# Substitutions in a minibinder against a Pseudoalteromonas dienelactone hydrolase domain protein

The target is a dienelactone hydrolase domain-containing protein from Pseudoalteromonas, and the sequence used may be a single domain of it. The site comprises a largely hydrophobic strand with neighbouring helices and loops.

Target sequence: MNLVLVNDIFGKTAALKALAEELNAQSIVEPYGGVDMAFYNEQQAYEYFSQHISLDEYVAILQKAIKPLAGNIILIGFSVGASAIWSMSAHPAIKTIV

Starting minibinder, 71 residues: MFIIFDYYGDKINIGRYKLIKGKNIVDITILISPGVKLTERQLEKLAEKIIEKLKKSDSKKKYKVYIEYSN

The two are predicted to dock like this:
């Protein structure tokens, strides 16, 4: 089973890595090529993502990352990562937990 | 075109998206591929575990988990 985290606009942060370890995630998908961007706030991250990536490009990154994975996949997306998963997939059955 | 809530709880249009100054809501999507054999209870525990860890990091935010089964 391939559990994959698809992160928000902050990219590869220490908090994300800690969550991946807790969940025994196989891999992390993030928009910045593995670079710790060290954004100091959400506005800086948003401006960078909007100028240099975009949702369409993040969807392409996600599709490329999961394409070589064989077998059963669980994707867990956060914020814009959730949006990328939404954009990639059909949504015939959705269950909401608050 | 679909409307998706972003990191800040604001809407994003698929195909042309726009991240805007957000709210204290974090959307989380769990997409389950067809071969996955998790019970509903196991999925609920997974979602609760994710929310618990995120709340330790930022207790002021609200977290919404959507579980989606791919075709």

All structures and outcomes described here are computed, and none is measured in an experiment. Each candidate is made from, and compared with, the current lead, initially the starting design. Substituted positions always belong to the binder.

## 1. Positions 27, 33, 65 and 71

The candidate changes D to V at position 27 (second strand), S to L at position 33 (loop), V to D at position 65 (third strand) and N to W at position 71 (C-terminus). The starting design has no reliable placement on the target, so its contacts are unknown. Computed binding goes down. The candidate is also unplaced, leaving no structural explanation.

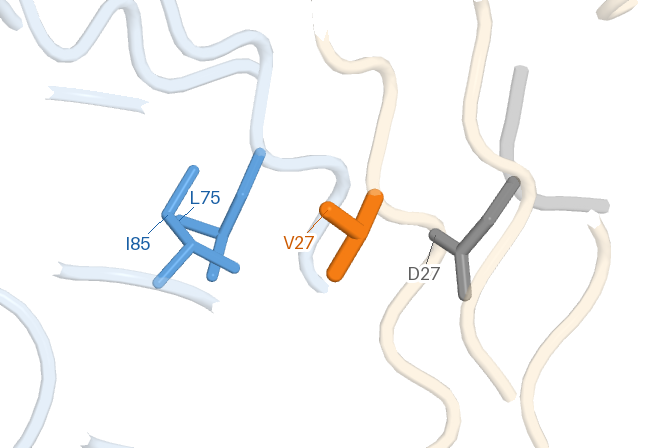
D to V at position 27 near target L75 and I85, with the old binder overlaid on the new pose, the old side chain gray, the new one orange and target residues blue. Dashes in these pictures mark polar contacts in a single prediction; only those that persist from model to model count as bonds in the text.

## 2. Position 7

A loop residue with no assignable contacts changes, Y to H at position 7. Predicted affinity stays about level, and the substitution is not kept. H7 only grazes target W86 and I94, probably too lightly to matter.

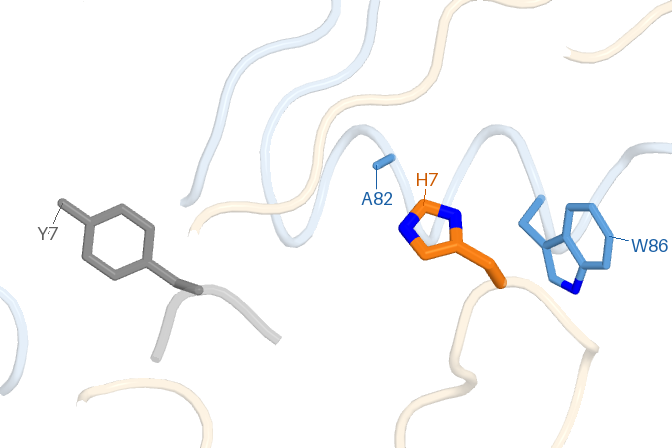
Y to H at position 7 with target A82 and W86, the old binder overlaid on the new pose.

## 3. Position 12

The substitution I to V at position 12 shortens a loop side chain whose partners are unknown. It is predicted to be harmless but brings no gain, so the current lead stands. V12 makes no lasting contact with the target.

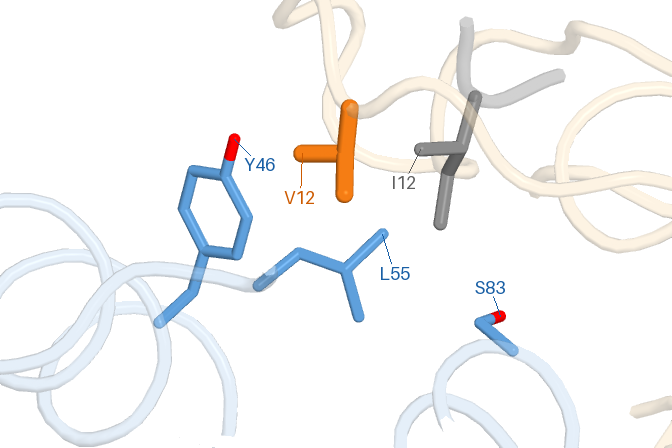
I to V at position 12 with target Y46, L55 and S83.

## 4. Positions 8, 28, 33 and 50

This candidate combines Y to N at position 8 and S to A at position 33 (loops), I to Q at position 28 (second strand) and I to Y at position 50 (helix). None of the old residues has defined contacts. It comes out behind in the prediction, and its uncertain placement hides the cause.

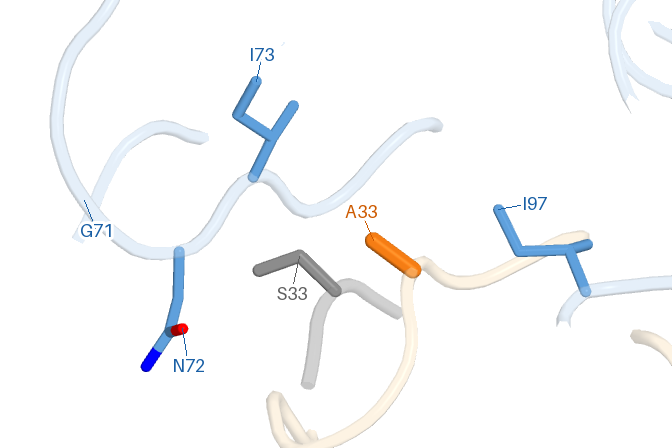
S to A at position 33 with target G71, N72, I73 and I97.

## 5. Positions 8, 46 and 54

In a loop, Y to R at position 8 adds charge, while L to F at position 46 and L to F at position 54 enlarge helix residues, all without known partners. Predicted affinity decreases. No dependable complex emerges to explain why.

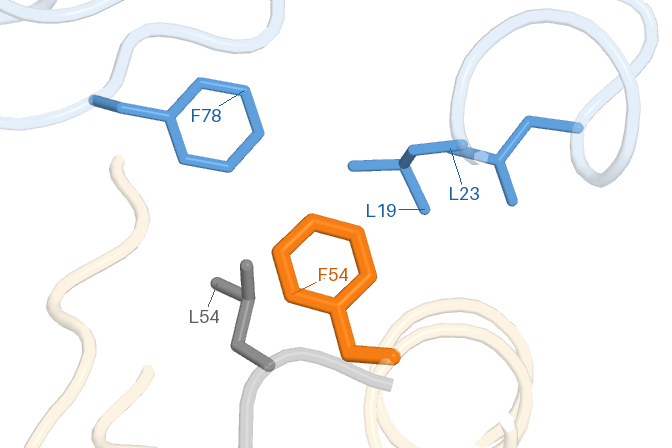
L to F at position 54 with target L19, L23 and F78.

## 6. Positions 20, 36, 46 and 71

The still unplaced lead receives I to M at position 20, V to Q at position 36 and N to F at position 71 in loops, plus L to F at position 46 in the helix. The result is inferior by the score. Its binding mode is unresolved, and no single substitution can be blamed.

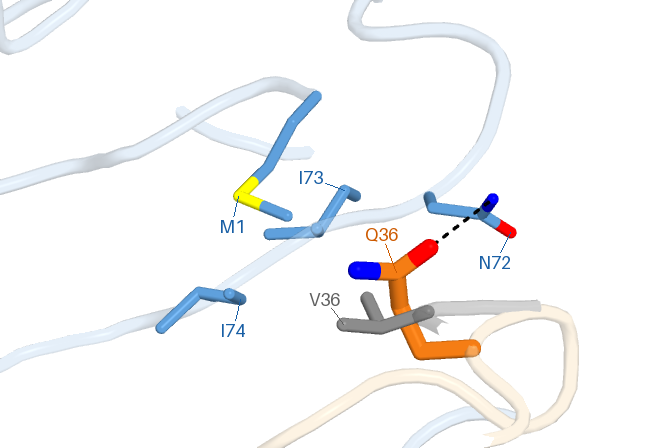
V to Q at position 36 with target M1, N72, I73 and I74.

## 7. Positions 30, 31, 64 and 67

The second strand takes I to Y at position 30 and L to F at position 31, and the third takes K to W at position 64 and I to E at position 67. The original contacts are undefined. Together these are predicted to be harmful, again without an interpretable interface.

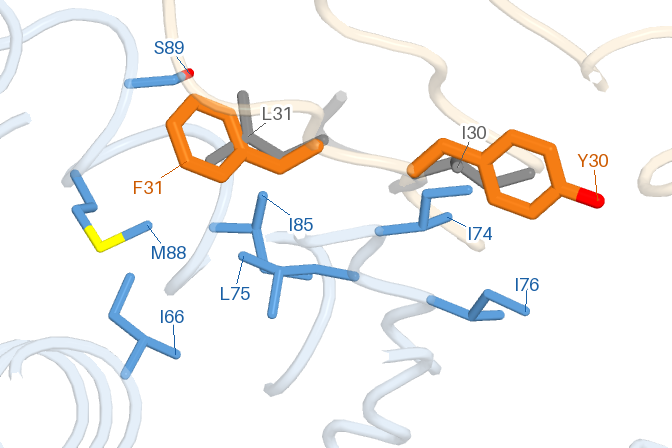
L to F at position 31 and I to Y at position 30 with target I74, L75, I76 and I85.

## 8. Position 68

On the third strand, E to L at position 68 replaces an acidic residue of unknown contacts with a hydrophobic one. Predicted affinity increases, and this candidate becomes the current lead.

The binder now has a defined placement, with L68 resting against target W86, P92 and I94. Leucine probably suits this nonpolar patch because it can cover it without the cost of stripping water from a charged carboxylate.

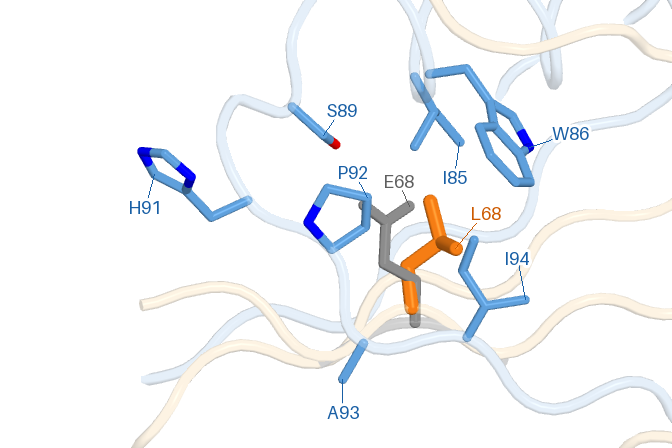
E to L at position 68 with target W86, P92, I94 and their neighbours.

## 9. Position 33

Here S to A at position 33 is tested alone. S33, just past the second strand, lies against target I73 and hydrogen-bonds to its backbone through both main chain and hydroxyl. The candidate comes out behind in the prediction. A33 retains the main-chain bond and the packing, so the missing hydroxyl bond is the likely cause.

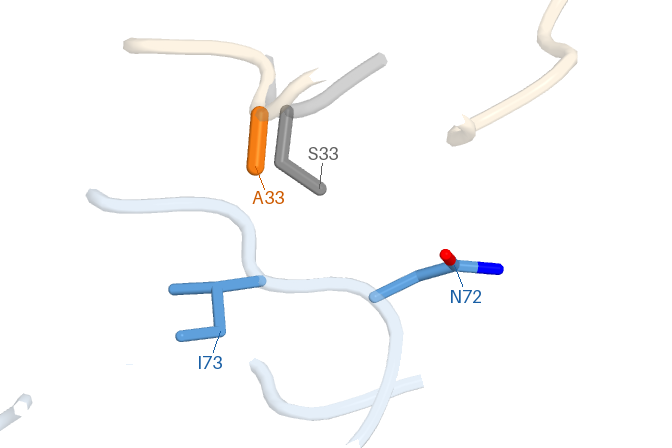
S to A at position 33 with target N72 and I73.

## 10. Positions 8, 33 and 53

The substitutions are Y to Q at position 8, S to W at position 33 and K to D at position 53. Y8 has no stable target partner, S33 bonds to target I73, and helix residue K53 touches target L19 and forms a salt bridge with target E22.

Computed binding goes down sharply, and the defined placement is lost. Tryptophan may crowd the loop and aspartate may repel target E22, but their effects are not separated.

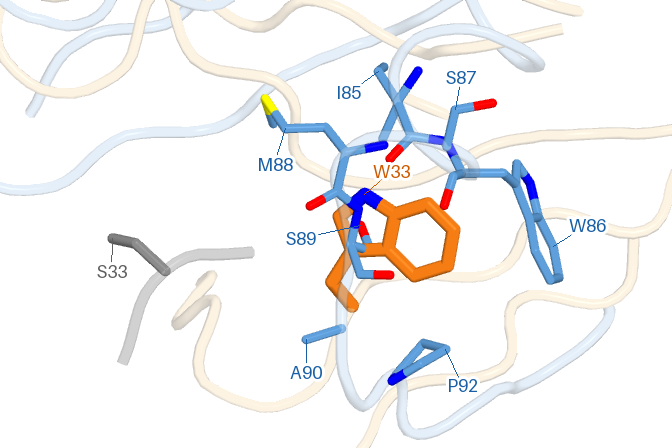
S to W at position 33, overlaid on the earlier design's pose, with target I85, W86, M88 and S89.

## 11. Positions 28, 32, 38 and 71

This candidate carries I to T at position 28, I to F at position 32, L to F at position 38 and N to W at position 71. On the second strand, I28 meets target F78 and I32 meets target I74. Loop residues L38 and N71 brush target I74 and H91, respectively.

It is far inferior by the score and cannot be reliably placed. Disturbed hydrophobic packing along the strand is plausible, although any of the substitutions could contribute.

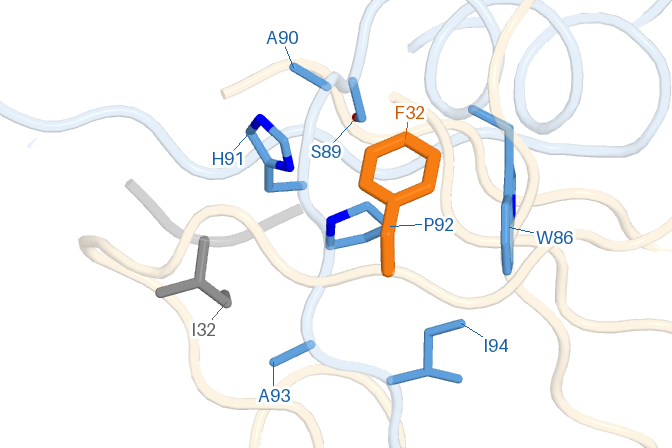
I to F at position 32, overlaid on the earlier design's pose, with target W86, H91, P92 and I94.

## 12. Position 5

In the first strand, F to M at position 5 replaces a residue with no persistent target contact. Computed binding is essentially unchanged, and the current lead stays. M5 reaches target T96 only marginally, which fits the neutral result.

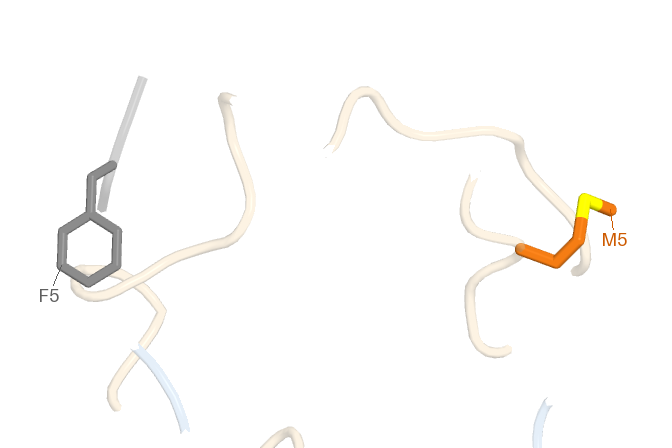
F to M at position 5, the old binder overlaid on the new pose, with no target residue near enough to draw.

## 13. Positions 12, 15 and 17

Three loop residues without stable target contacts become charged: I to D at position 12, G to R at position 15 and Y to K at position 17. The candidate comes out ahead in the prediction and is carried forward.

The new residues do not engage the target either. The binder shifts, losing the contact of E40 with target K95 and the backbone bonds from V65 and I67 to target I97 and K95. These contact changes do not explain the gain.

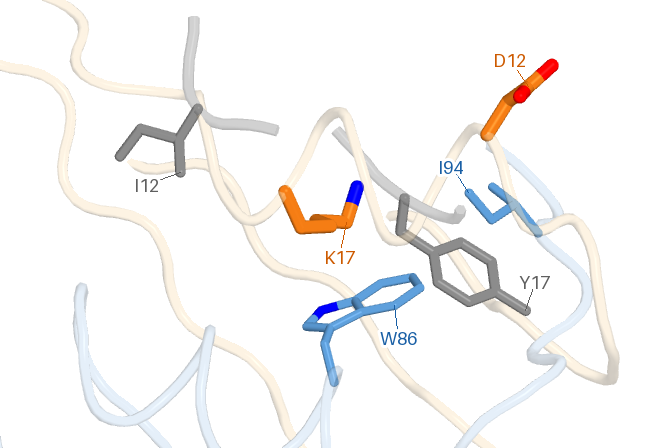
Y to K at position 17 and I to D at position 12 with target W86 and I94, the old binder overlaid on the new pose.

## 14. Position 29

On the second strand, T to V at position 29 swaps a hydroxyl for a methyl group. T29 pairs with the backbone of target G77, sits against target A82, I85 and W86, and hydrogen-bonds to that tryptophan. Predicted affinity holds about steady, and the candidate is not adopted.

V29 loses only the hydrogen bond to W86, while binder V65 and I67 regain their backbone bonds. The hydroxyl appears dispensable, or its loss is offset.

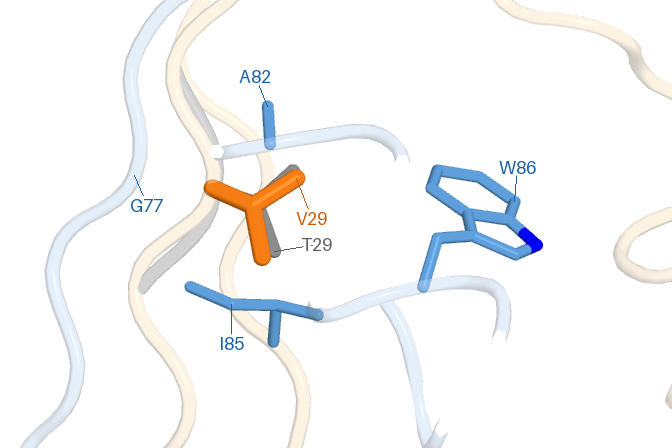
T to V at position 29 with target G77, A82, I85 and W86.

## 15. Position 2

The substitution F to H at position 2 alters a first-strand residue that leans on target V98. It is predicted to be harmless, without displacing the current lead. H2 keeps that contact, and binder D6 gains a backbone bond with target I94. Either ring seems adequate here.

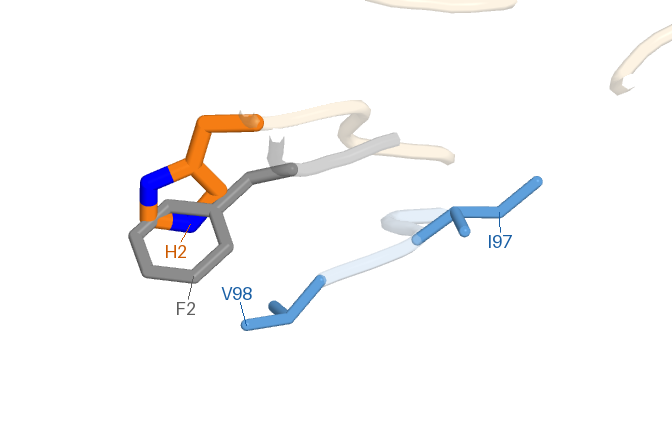
F to H at position 2 with target I97 and V98.

## 16. Position 35

The change G to S at position 35 adds a side chain to a loop residue whose backbone hydrogen-bonds to target N72. Predicted affinity decreases. S35 bonds to N72 through its side chain instead. Glycine may allow a loop conformation that serine adopts less easily.

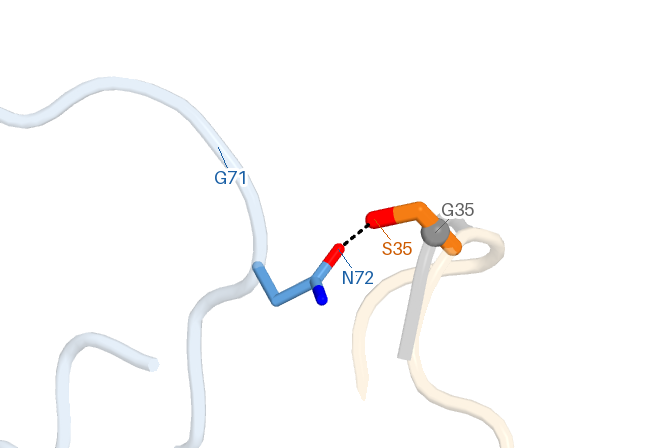
G to S at position 35 with target G71 and N72.

## 17. Positions 22, 27, 29 and 59

This candidate joins G to D at position 22, D to N at position 27, T to V at position 29 and S to P at position 59. Loop residues G22 and S59 lack steady partners. D27 pairs with the backbone of target S79, and T29 contacts target G77, A82, I85 and W86. The combination is superior by the score and becomes the current lead.

The binder shifts, with N27 and V29 preserving the backbone pairing. V29 still touches target A82 and I85 but leaves W86, and D22 and P59 make no lasting contact. Since valine alone was neutral, the gain probably involves the other substitutions, though the contacts do not reveal how.

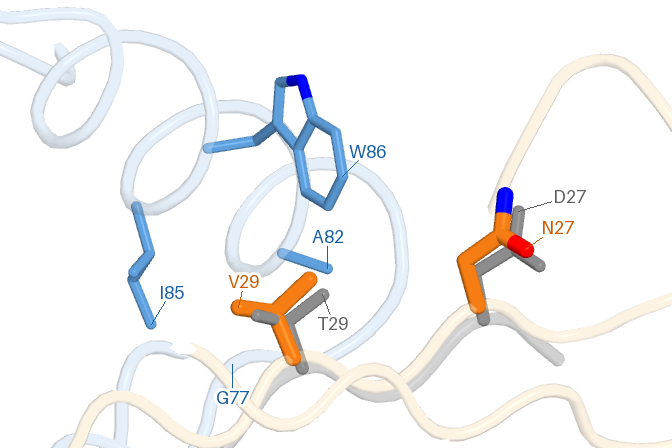
T to V at position 29 and D to N at position 27 with target G77, A82, I85 and W86.

## 18. Positions 2, 15, 33 and 38

The substitutions are F to S at position 2, R to V at position 15, S to R at position 33 and L to M at position 38. In the current lead, F2 and R15 have no consistent target contact, S33 bonds to target I73, and L38 skims target I74. Computed binding goes down.

In a shifted pose, S2 meets target V98, V15 meets target W86, and M38 meets target M1 and I74. Binder I3 and F5 also gain contacts with target I97 and K95. However, R33 lacks serine's side-chain bond, and binder K49 loses its salt bridge with target E22. These losses may outweigh the additions.

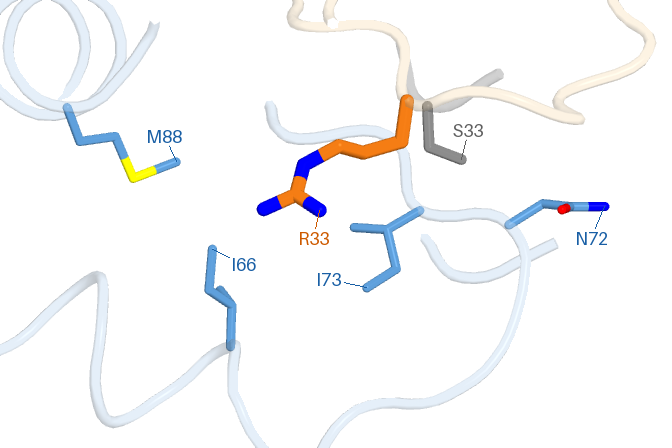
S to R at position 33 with target I66, N72, I73 and M88.

## The resulting design and what the predictions favor

Candidate 17 is the best overall, far ahead of the start in the prediction and with a confidently modelled interface. It retains L68 from candidate 8 and D12, R15 and K17 from candidate 13, and adds D22, N27, V29 and P59.

Final sequence: MFIIFDYYGDKDNIRRKKLIKDKNIVNIVILISPGVKLTERQLEKLAEKIIEKLKKSDPKKKYKVYILYSN

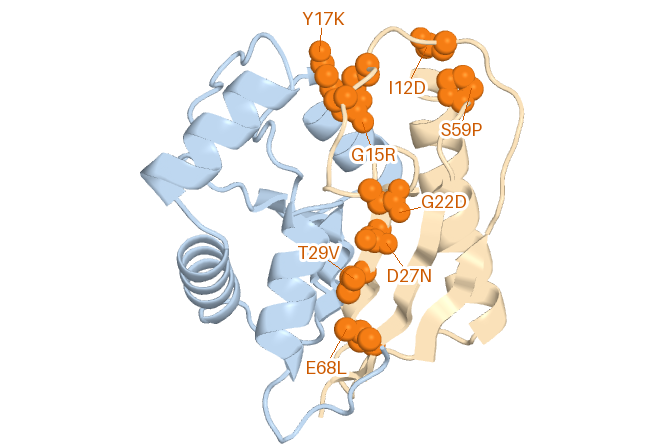
The whole final complex, with the target pale blue, the binder pale orange and side chains that differ from the start as orange spheres.

The predictions favor a binder strand that pairs with the target's own, with backbone bonds from positions 27, 29, 31 and 33 to target S79, G77, L75 and I73. Aliphatic side chains line both faces. On one, binder I28, I30 and I32 meet target F78, I76 and I74. On the other, binder V29 and L31 reach target I85.

The binder helix contributes hydrophobic I50 and L54 against target F78, and positively charged K49 and K53 beside target E22, although none of these was tested alone. Binder Y66 and L68 cover target W86, and leucine in place of glutamate at position 68 is the only individually isolated gain. In the loop beside target N72 and I73, the predictions prefer serine at position 33 and glycine at position 35.

They disfavor replacing either of those loop residues. Less certainly, because the evidence comes from combined substitutions, they also argue against an acid at position 53, a polar residue at position 28 and aromatic bulk at positions 30 to 32. Extra contacts with the target's C-terminal segment bring no consistent predicted benefit.